The target is an HTH arsR-type domain-containing protein from Actinomycetes.

Target sequence: MALFRSLGEPARLAILQRLAAGEARVVDLTGELGLAQSTVSKHLACLRDCGLVGYRAEGRQSFYALARPELLDLLRSAERVLAATGDAVALCPVYGDAAAVGS

Starting minibinder sequence: GFAEVVDEVLNSDLSDRQVFALLFILGLFFVAKGLATYSDIKALEKRYGVNFGVEEDEEDTESILFNMARKLVKRRRELRANQ

Here is the predicted structure of the unmutated complex.
Amino acid sequence: MALFRSLGEPARLAILQRLAAGEARVVDLTGELGLAQSTVSKHLACLRDCGLVGYRAEGRQSFYALARPELLDLLRSAERVLAATGDAVALCPVYGDAAAVGS
Amino acid sequence: GFAEVVDEVLNSDLSDRQVFALLFILGLFFVAKGLATYSDIKALEKRYGVNFGVEEDEEDTESILFNMARKLVKRRRELRANQ
């Protein structure tokens, strides 16, 4: 559910990693990551300001995506390091957050 | 480990602002998970020839990582200017 210390950094990385798998709307991110809409919107705004995320309008929906294709490769590299330590599940706040942080 | 991820980000074609943001976000996450330690930060200092101004008992992780990201971006800019 919510992040352990309410710092927001794990949520921002989780959003980036989800967008590495494809475009997503805010509602997709809230449902898949178990984050409140206000939290997702806040982090997306920060990520856009930093130049890491962009979006495109399609009808009435906004689809968010990584701003640069090379971000995909960098995030994949970070995931491999995290997976080698067993942390891939910890990037999903719904199921890994309490168990991974509590360990 | 963390140093290798930092190397990949620094060697990317991303802008200085993007590199800064990514290093800061990844740094905070890795430290929060116990995957980046004081020793890792010191190893980066040695690797890139910079001083982040980090004390071993420094408790402000965000300030440490902000400073690290800022100085690594500056160092990256210097190295690329010599090409």
């Amino acid at each position: 559910m919510a992040l352990f210390r309410s710092l927001g950094e794990p949520a921002r990385l989780a959003i980036l990693q989800r967008l590495a798998a494809g475009e997503a709307r805010v509602v997709d991110l809230t449902g898949e990551l178990g984050l409140a809409q206000s939290t997702v919107s806040k982090h997306l705004a920060c990520l856009r300001d930093c130049g890491l995320v962009g979006y495109r309008a399609e009808g009435r929906q906004s689809f968010y995506a990584l701003a640069r294709p090379e971000l995909l490769d960098l995030l994949r590299s970070a995931e491999r390091v995290l997976a080698a330590t067993g942390d891939a599940v910890a990037l999903c706040p719904v199921y890994g957050d309490a168990a991974a942080v509590g360990s | 480990g963390f140093a290798e991820v930092v190397d990949e980000v620094l060697n990317s074609d991303l802008s200085d602002r993007q590199v800064f943001a990514l290093l800061f976000i990844l740094g905070l996450f890795f430290v929060a998970k116990g995957l980046a330690t004081y020793s890792d930060i010191k190893a980066l200092e040695k690797r890139y020839g910079v001083n982040f101004g980090v004390e071993e008992d420094e408790e402000d992780t965000e300030s440490i990582l902000f400073n690290m990201a800022r100085k690594l971006v500056k160092r990256r800019r210097e190295l690329r200017a010599n090409q």

No experiments stand behind the structures or binding outcomes described here; all are computed predictions.

Round 1 introduces S12N and R17Y. Given these mutations, we would expect greatly diminished binding, and the starting design remains the running best. Binder Arg17, in helix 2, lies against target Cys50 and hydrogen-bonds to the backbone of target Asp49, while binder Ser12 only grazes the surface. The variant cannot be placed reliably on the target. A rigid tyrosine may be unable to reproduce the reach of arginine, though the two mutations are not tested separately.

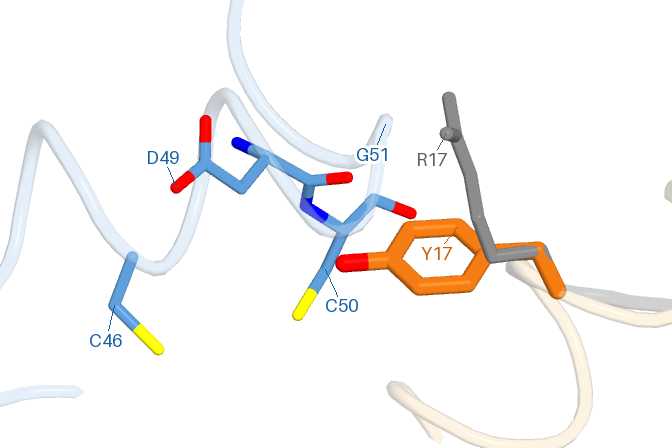
R17Y, laid onto the earlier pose near target Asp49 and Cys50, with the old side chain gray, the new one orange and target residues blue. Here and below, any dashes link polar atoms that lie close in one sampled model; the text counts only contacts that most of the models share.

In round 2, variant D13N/L28E behaves in the prediction as an improved binder. Binder Asp13, in a loop, makes a backbone hydrogen bond to target Glu70 but also brings like charges together; Asn13 gives up both the bond and the repulsion. In helix 2, binder Glu28 keeps the leucine's contact with target Glu9 and adds a salt bridge to target Arg12. Better charge matching at either site could explain the gain. Both mutations enter the running best.

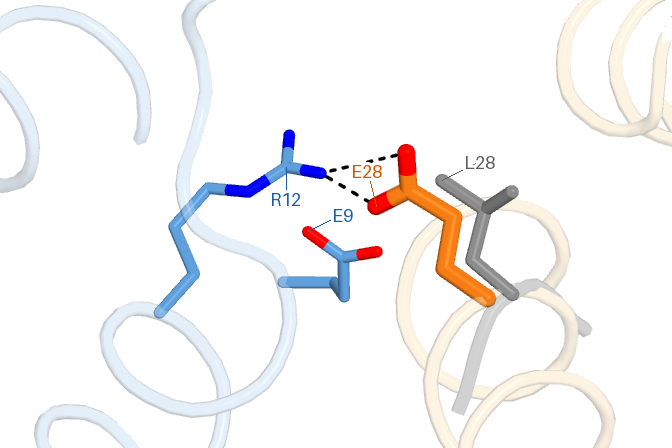
L28E beside target Glu9 and Arg12.

Round 3 brings us to I25W and F29S, which are predicted to hurt binding severely. In the running best, binder Ile25 and Phe29 both meet target Leu13, and the phenylalanine also reaches target Leu82 and Leu91. No dependable bound structure emerges for the variant. Tryptophan may be too bulky for this nonpolar patch, but its effect cannot be separated from that of the serine.

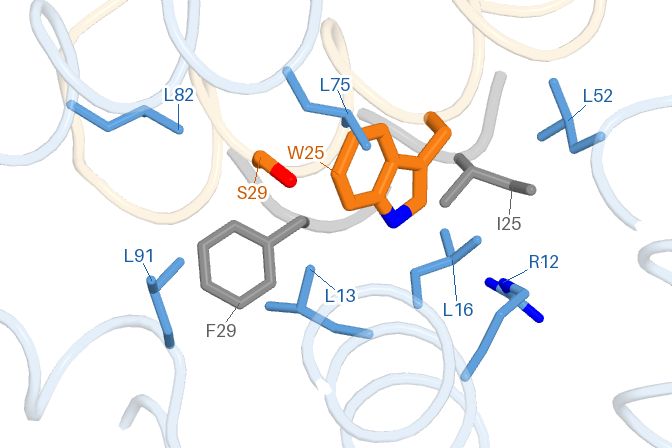
I25W and F29S with target Leu13, Leu16, Leu82 and Leu91.

Taken as a pair, E8R and I25M in round 4 appear to disfavor binding in the model. Binder Arg8 hydrogen-bonds to target Ser77, which the glutamate only brushed, but sits near the like charge of target Arg80. Binder Met25 extends beyond target Leu13 to Arg12, Leu16 and Leu47. Meanwhile, binder Leu14 loses target Leu71 and binder Leu35 loses target Thr85, so the local additions may come at the cost of fit elsewhere.

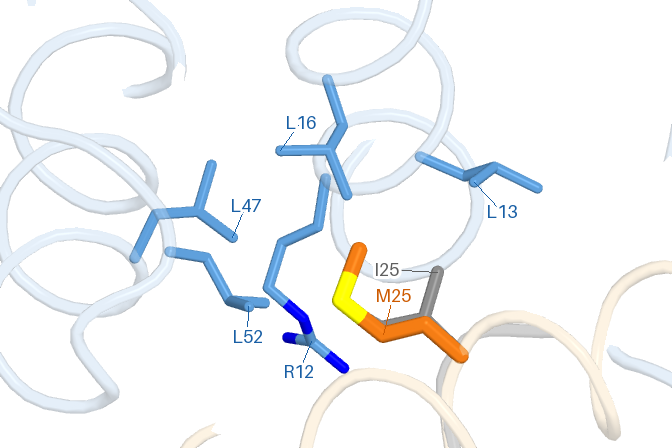
I25M among target Arg12, Leu13, Leu16 and Leu47.

For the E8N/E28R variant of round 5, we would expect binding on par with that of the running best, which stays in place. Binder Asn8 gains a hydrogen bond to target Ser77. Binder Arg28 loses the salt bridge to target Arg12 and finds no lasting partner. Either the changes offset each other or neither matters much; in both cases, the salt bridge seems dispensable here.

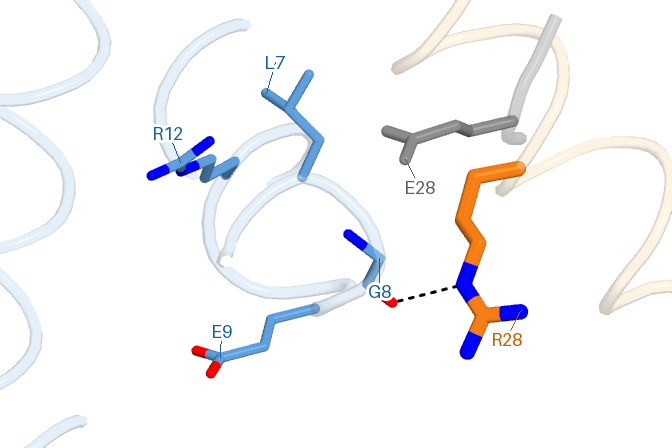
E28R near target Glu9 and Arg12.

In round 6, the Q18D/A21W/E28N variant loses much of its predicted affinity. Before the change, binder Gln18 hydrogen-bonds to the backbone of target Gly51, binder Ala21 nestles against target Cys50 and Leu52, and binder Glu28 pairs with target Arg12. Afterward there is no trustworthy complex to inspect. Aspartate lacks glutamine's hydrogen-bond donor, and tryptophan needs far more room than alanine, so either could unseat helix 2.

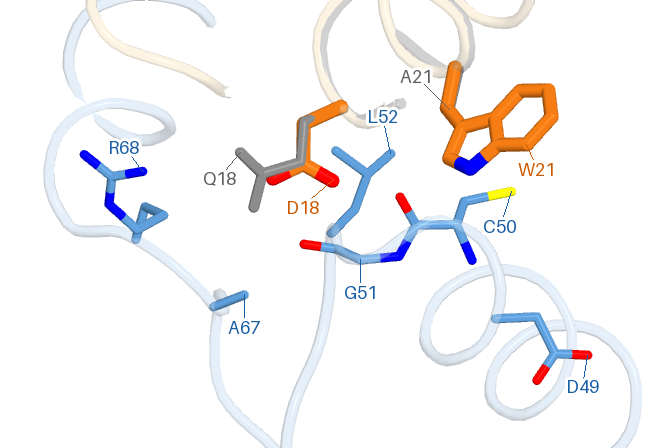
Q18D and A21W, laid onto the earlier pose beside target Cys50, Gly51 and Leu52.

Given N13G, A21T and K33N in round 7, the model expects sharply diminished binding. Binder Asn13 and Lys33 have only glancing contacts, whereas binder Ala21 rests directly on target Cys50 and Leu52. The variant's position on the target is uncertain. Branched threonine may crowd a site suited to a methyl group, although glycine could also loosen the binder's loop.

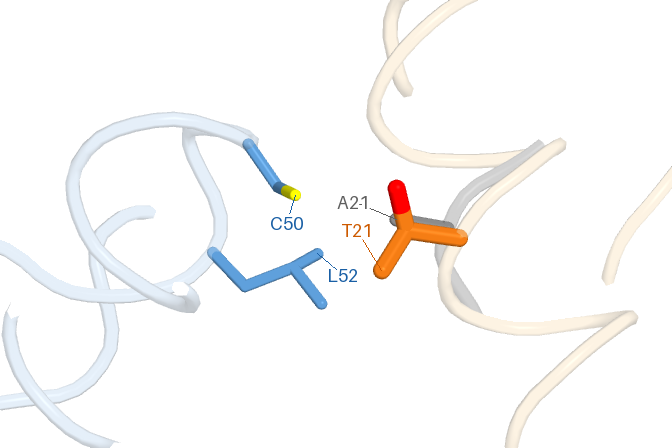
A21T with target Cys50 and Leu52.

Variant Q18W/D60W, in round 8, is modelled as a badly compromised binder. Binder Asp60 merely skims target Arg5, but binder Gln18 fits against target Gly51 and Leu52 and supplies a hydrogen bond to the target backbone. With no convincing pose for the variant, the cause is an inference: a large indole probably cannot occupy the place of that slender amide.

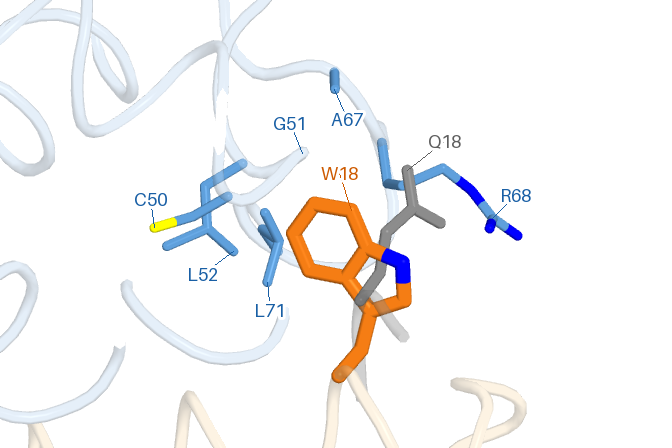
Q18W near target Gly51, Leu52 and Arg68.

Consider R17M, L22A and D60M in round 9. Together they are predicted to hurt binding greatly. In the running best, binder Arg17 touches target Cys50, binder Leu22 covers target Leu74, and binder Asp60 is peripheral. The variant has no well-defined binding mode. Shortening the leucine could leave a hydrophobic gap, and methionine removes a charged hydrogen-bond donor at binder position 17, but neither effect is isolated.

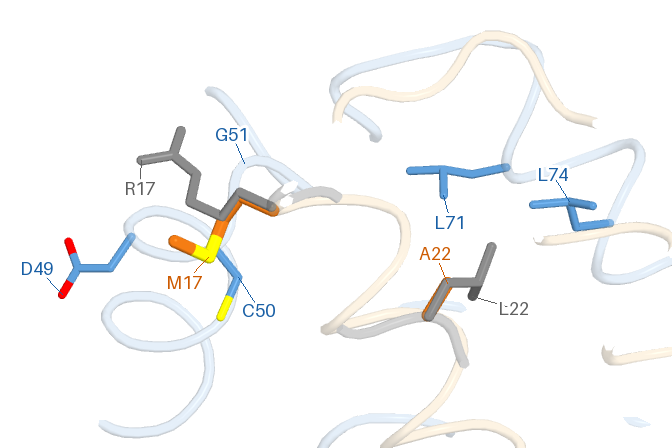
R17M and L22A with target Asp49, Cys50, Leu71 and Leu74.

Taken together, E8K and A36F in round 10 appear to favor predicted binding, and both join the running best. Binder Lys8 settles against target Ser77 despite the nearby target Arg80. In a binder loop, Phe36 reaches target Phe4, giving it an aromatic partner where alanine made no stable contact.

Other contacts adjust too. Binder Ile25 gains target Arg12, and binder Glu28 and Thr61 gain target Leu7, while binder Glu28 leaves target Glu9 and binder Glu62 leaves target Arg5. Burial of the aromatic rings is a plausible source of the improvement, but the credit belongs to the pair of mutations.

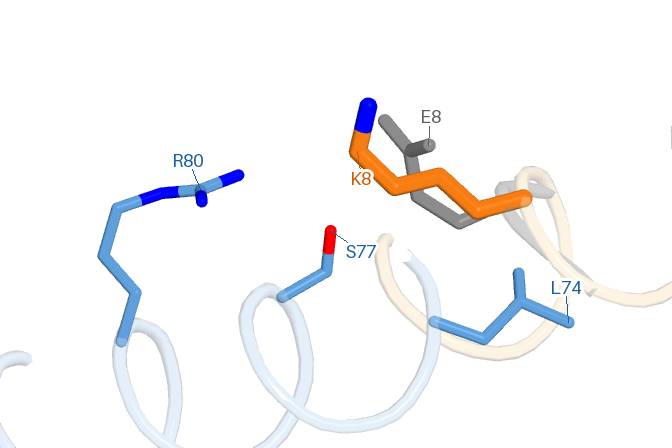
E8K beside target Leu74, Ser77 and Arg80.

For V5Y/K33R in round 11, we would expect binding far weaker than the running best's. Binder Val5 contacts target Ala78 and Val81, of which tyrosine keeps only Ala78. Binder Arg33 adds target Leu82 and Leu91 to the lysine's contact with target Val89. The binder also shifts: its Leu22 and Leu35 gain contacts, but its Gln18 leaves target Leu52 and its Ile25 leaves target Arg12 and Leu13. The larger side chains may be levering helix 2 out of position.

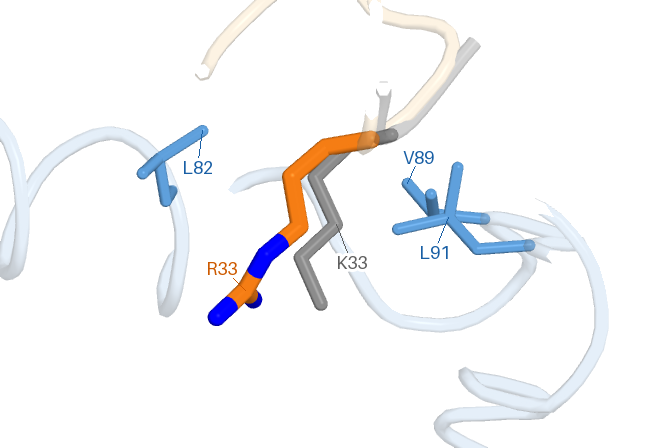
K33R with target Leu82, Val89 and Leu91, the old binder laid onto the new pose.

The K8Q/L14Q/L26V variant of round 12 suffers a large loss of predicted affinity. Binder Leu14 ordinarily lies among target Arg68, Glu70, Leu71 and Leu74, with binder Lys8 on target Ser77 and binder Leu26 on target Leu13. The variant yields no reliable complex. A polar amide in the well-enclosed position 14 is a likely liability, though the other mutations may contribute.

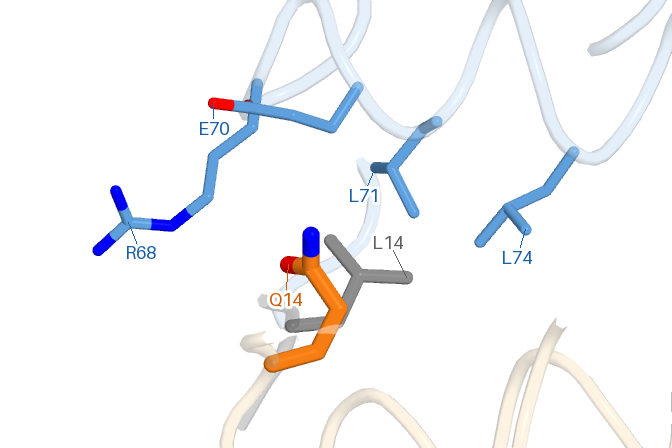
L14Q among target Arg68, Glu70, Leu71 and Leu74.

Given G1T and A32N in round 13, the model expects much diminished binding. The binder's first residue hardly meets target Val81 in either form. Binder Ala32 only brushes target Ser6, whereas Asn32 hydrogen-bonds to the backbone of target Gly8. However, the binder moves, and its Thr61 loses target Leu7. The new bond may require a poorer overall placement, although these contacts scarcely explain so large a drop.

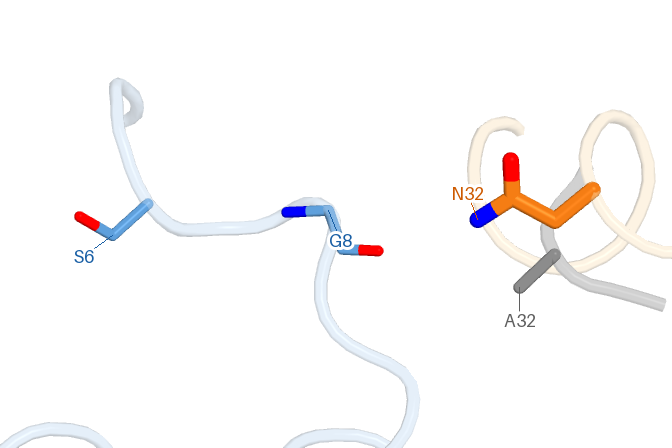
A32N near target Ser6 and Gly8.

In round 14, variant E4A/F24L/E58K behaves as a compromised binder in the prediction. None of these binder positions has a firm target contact before or after mutation. Yet the pose changes: binder Lys8, Ile25 and Glu28 lose their packing against target Ser77, Arg12 and Leu7, respectively, while binder Leu35 gains target Leu82. The effect seems indirect, perhaps through altered support for the binder's helices.

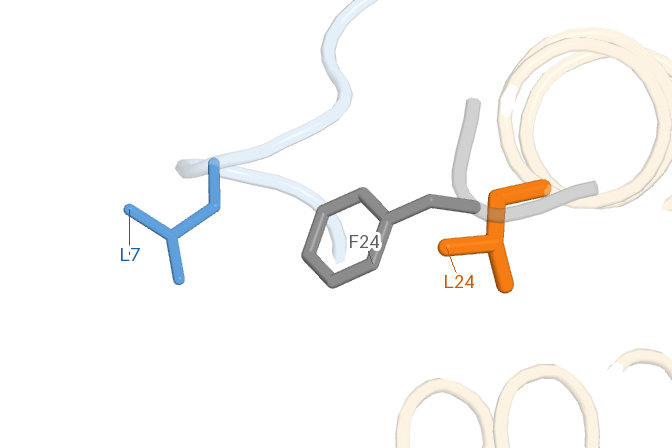
F24L with target Leu7.

Round 15 concerns L14Y and L26F, which are computed to hurt binding severely. Binder Tyr14 retains target Arg68, Glu70 and Leu71 and hydrogen-bonds to the backbone of the last, but loses target Leu74. Binder Phe26 spreads from target Leu13 to Leu74, Leu75 and Ala78, and binder Leu22 gains target Leu52 and Leu71. These richer contacts do not explain the outcome; the rings may introduce strain.

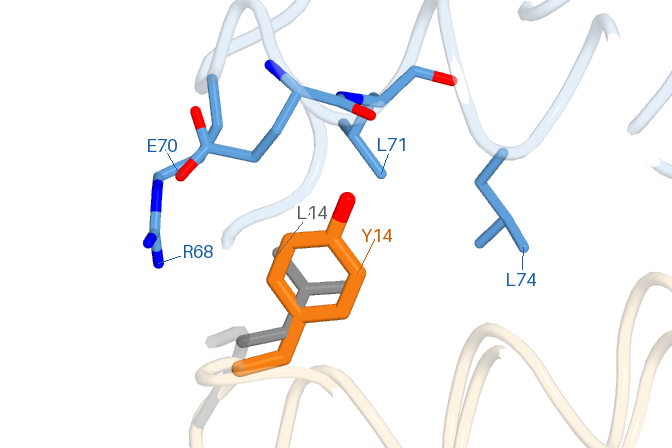
L14Y among target Arg68, Glu70, Leu71 and Leu74.

Taken jointly, Y38I and E58Q in round 16 appear to disfavor modelled binding. Binder Tyr38, in helix 3, and binder Glu58, in a loop, each lie at the fringe of target Phe4, and neither replacement makes a persistent contact. Such faint contacts leave the cause unclear.

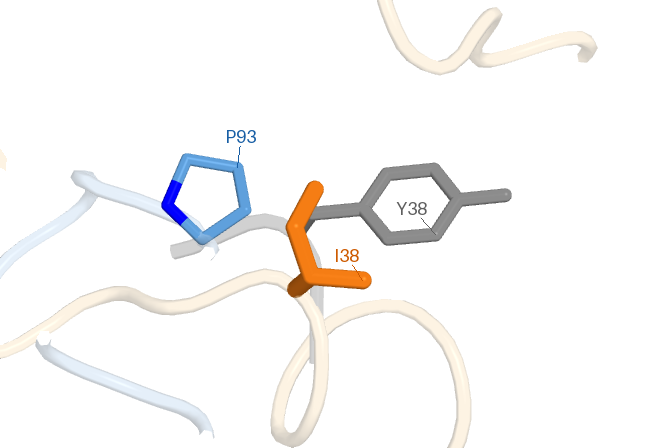
Y38I with target Pro93, the old binder laid onto the new pose.

For R17W/V31F/I64Y in round 17, we would expect binding much weaker than the running best's. Binder Val31 and Ile64 both press against target Phe4, and binder Arg17 bonds to the backbone of target Asp49. No credible bound arrangement is found for the variant. The added rings may overfill the space around target Phe4, and tryptophan may be unable to maintain the arginine's hydrogen bond.

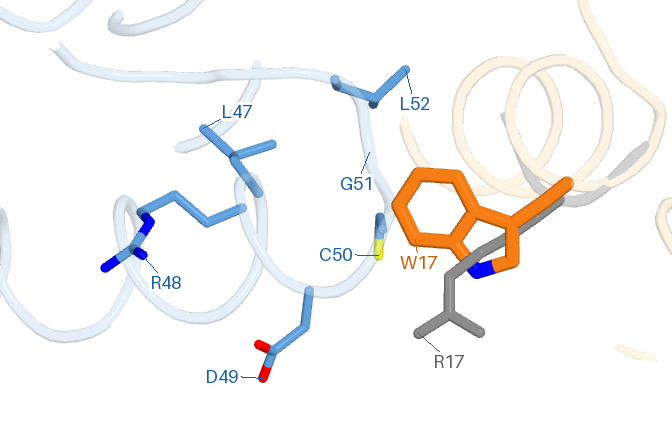
R17W, laid onto the earlier pose near target Asp49, Cys50 and Gly51.

In round 18, the R17K/F29G/E59P variant gains a great deal of predicted affinity and becomes the running best. Binder Lys17 preserves the arginine's hydrogen bond to the backbone of target Asp49 and its contact with target Cys50. Binder Pro59, like the glutamate, only grazes target Arg5.

Binder Gly29 gives up most of the phenylalanine's packing on target Pro10, Leu13 and Leu82, and binder Leu26 loses target Leu13, but binder Lys33 and Leu35 now reach target Leu82. Removing the ring may let these neighbors settle closer, and proline may stiffen its loop. No variant separates these possibilities from the effect of the lysine.

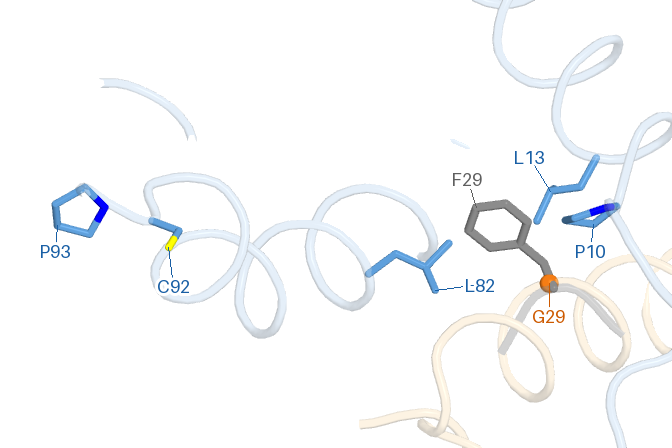
F29G beside target Pro10, Leu13 and Leu82.

The best design overall carries E8K, D13N, R17K, L28E, F29G, A36F and E59P. It is predicted to bind far better than the starting design, and its interface is modelled with confidence.

Final sequence: GFAEVVDKVLNSNLSDKQVFALLFILGEGFVAKGLFTYSDIKALEKRYGVNFGVEEDEPDTESILFNMARKLVKRRRELRANQ

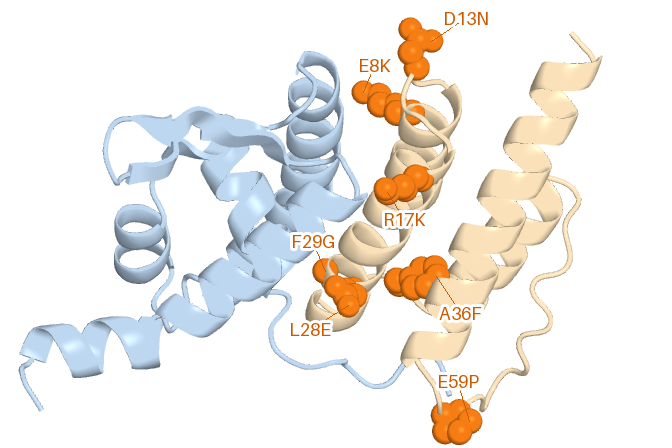
The whole final complex, with the target pale blue, the binder pale orange and side chains that differ from the start as orange spheres.

Against this target, the predictions favor a largely nonpolar face built from small and medium side chains. Binder Val5, Val9, Leu14 and Leu22 follow the target surface from Arg68 to Val81. Binder Ala21 sits against target Cys50 and Leu52, and binder Ile25 against target Arg12, Leu13 and Leu16. Binder Phe30, Lys33 and Leu35 gather around target Leu82, with no large side chain needed at binder position 29. Target Phe4 accommodates an aromatic partner at binder position 36, supported by the binder's aliphatic Val31, Ile41 and Ile64.

Around this face, the predictions favor flexible hydrogen-bond donors: lysine or arginine at binder position 17 and glutamine at 18, directed at the backbone of target Asp49 and Gly51. They also lean toward a neutral binder residue 13 near target Glu70, binder Lys8 beside target Ser77, and binder Glu28 opposite target Arg12, although that salt bridge does not seem essential.

They disfavor variants with large rings at binder positions 5, 14, 17, 18, 21, 25, 26, 31 or 64, polar replacements at 14, 21 or 32, or a shortened side chain at 22. Because every mutation is tested in company, these preferences are inferences. Added contacts often accompany weaker predicted binding here, so the safer side chain is one that fits while leaving the rest of the interface well seated.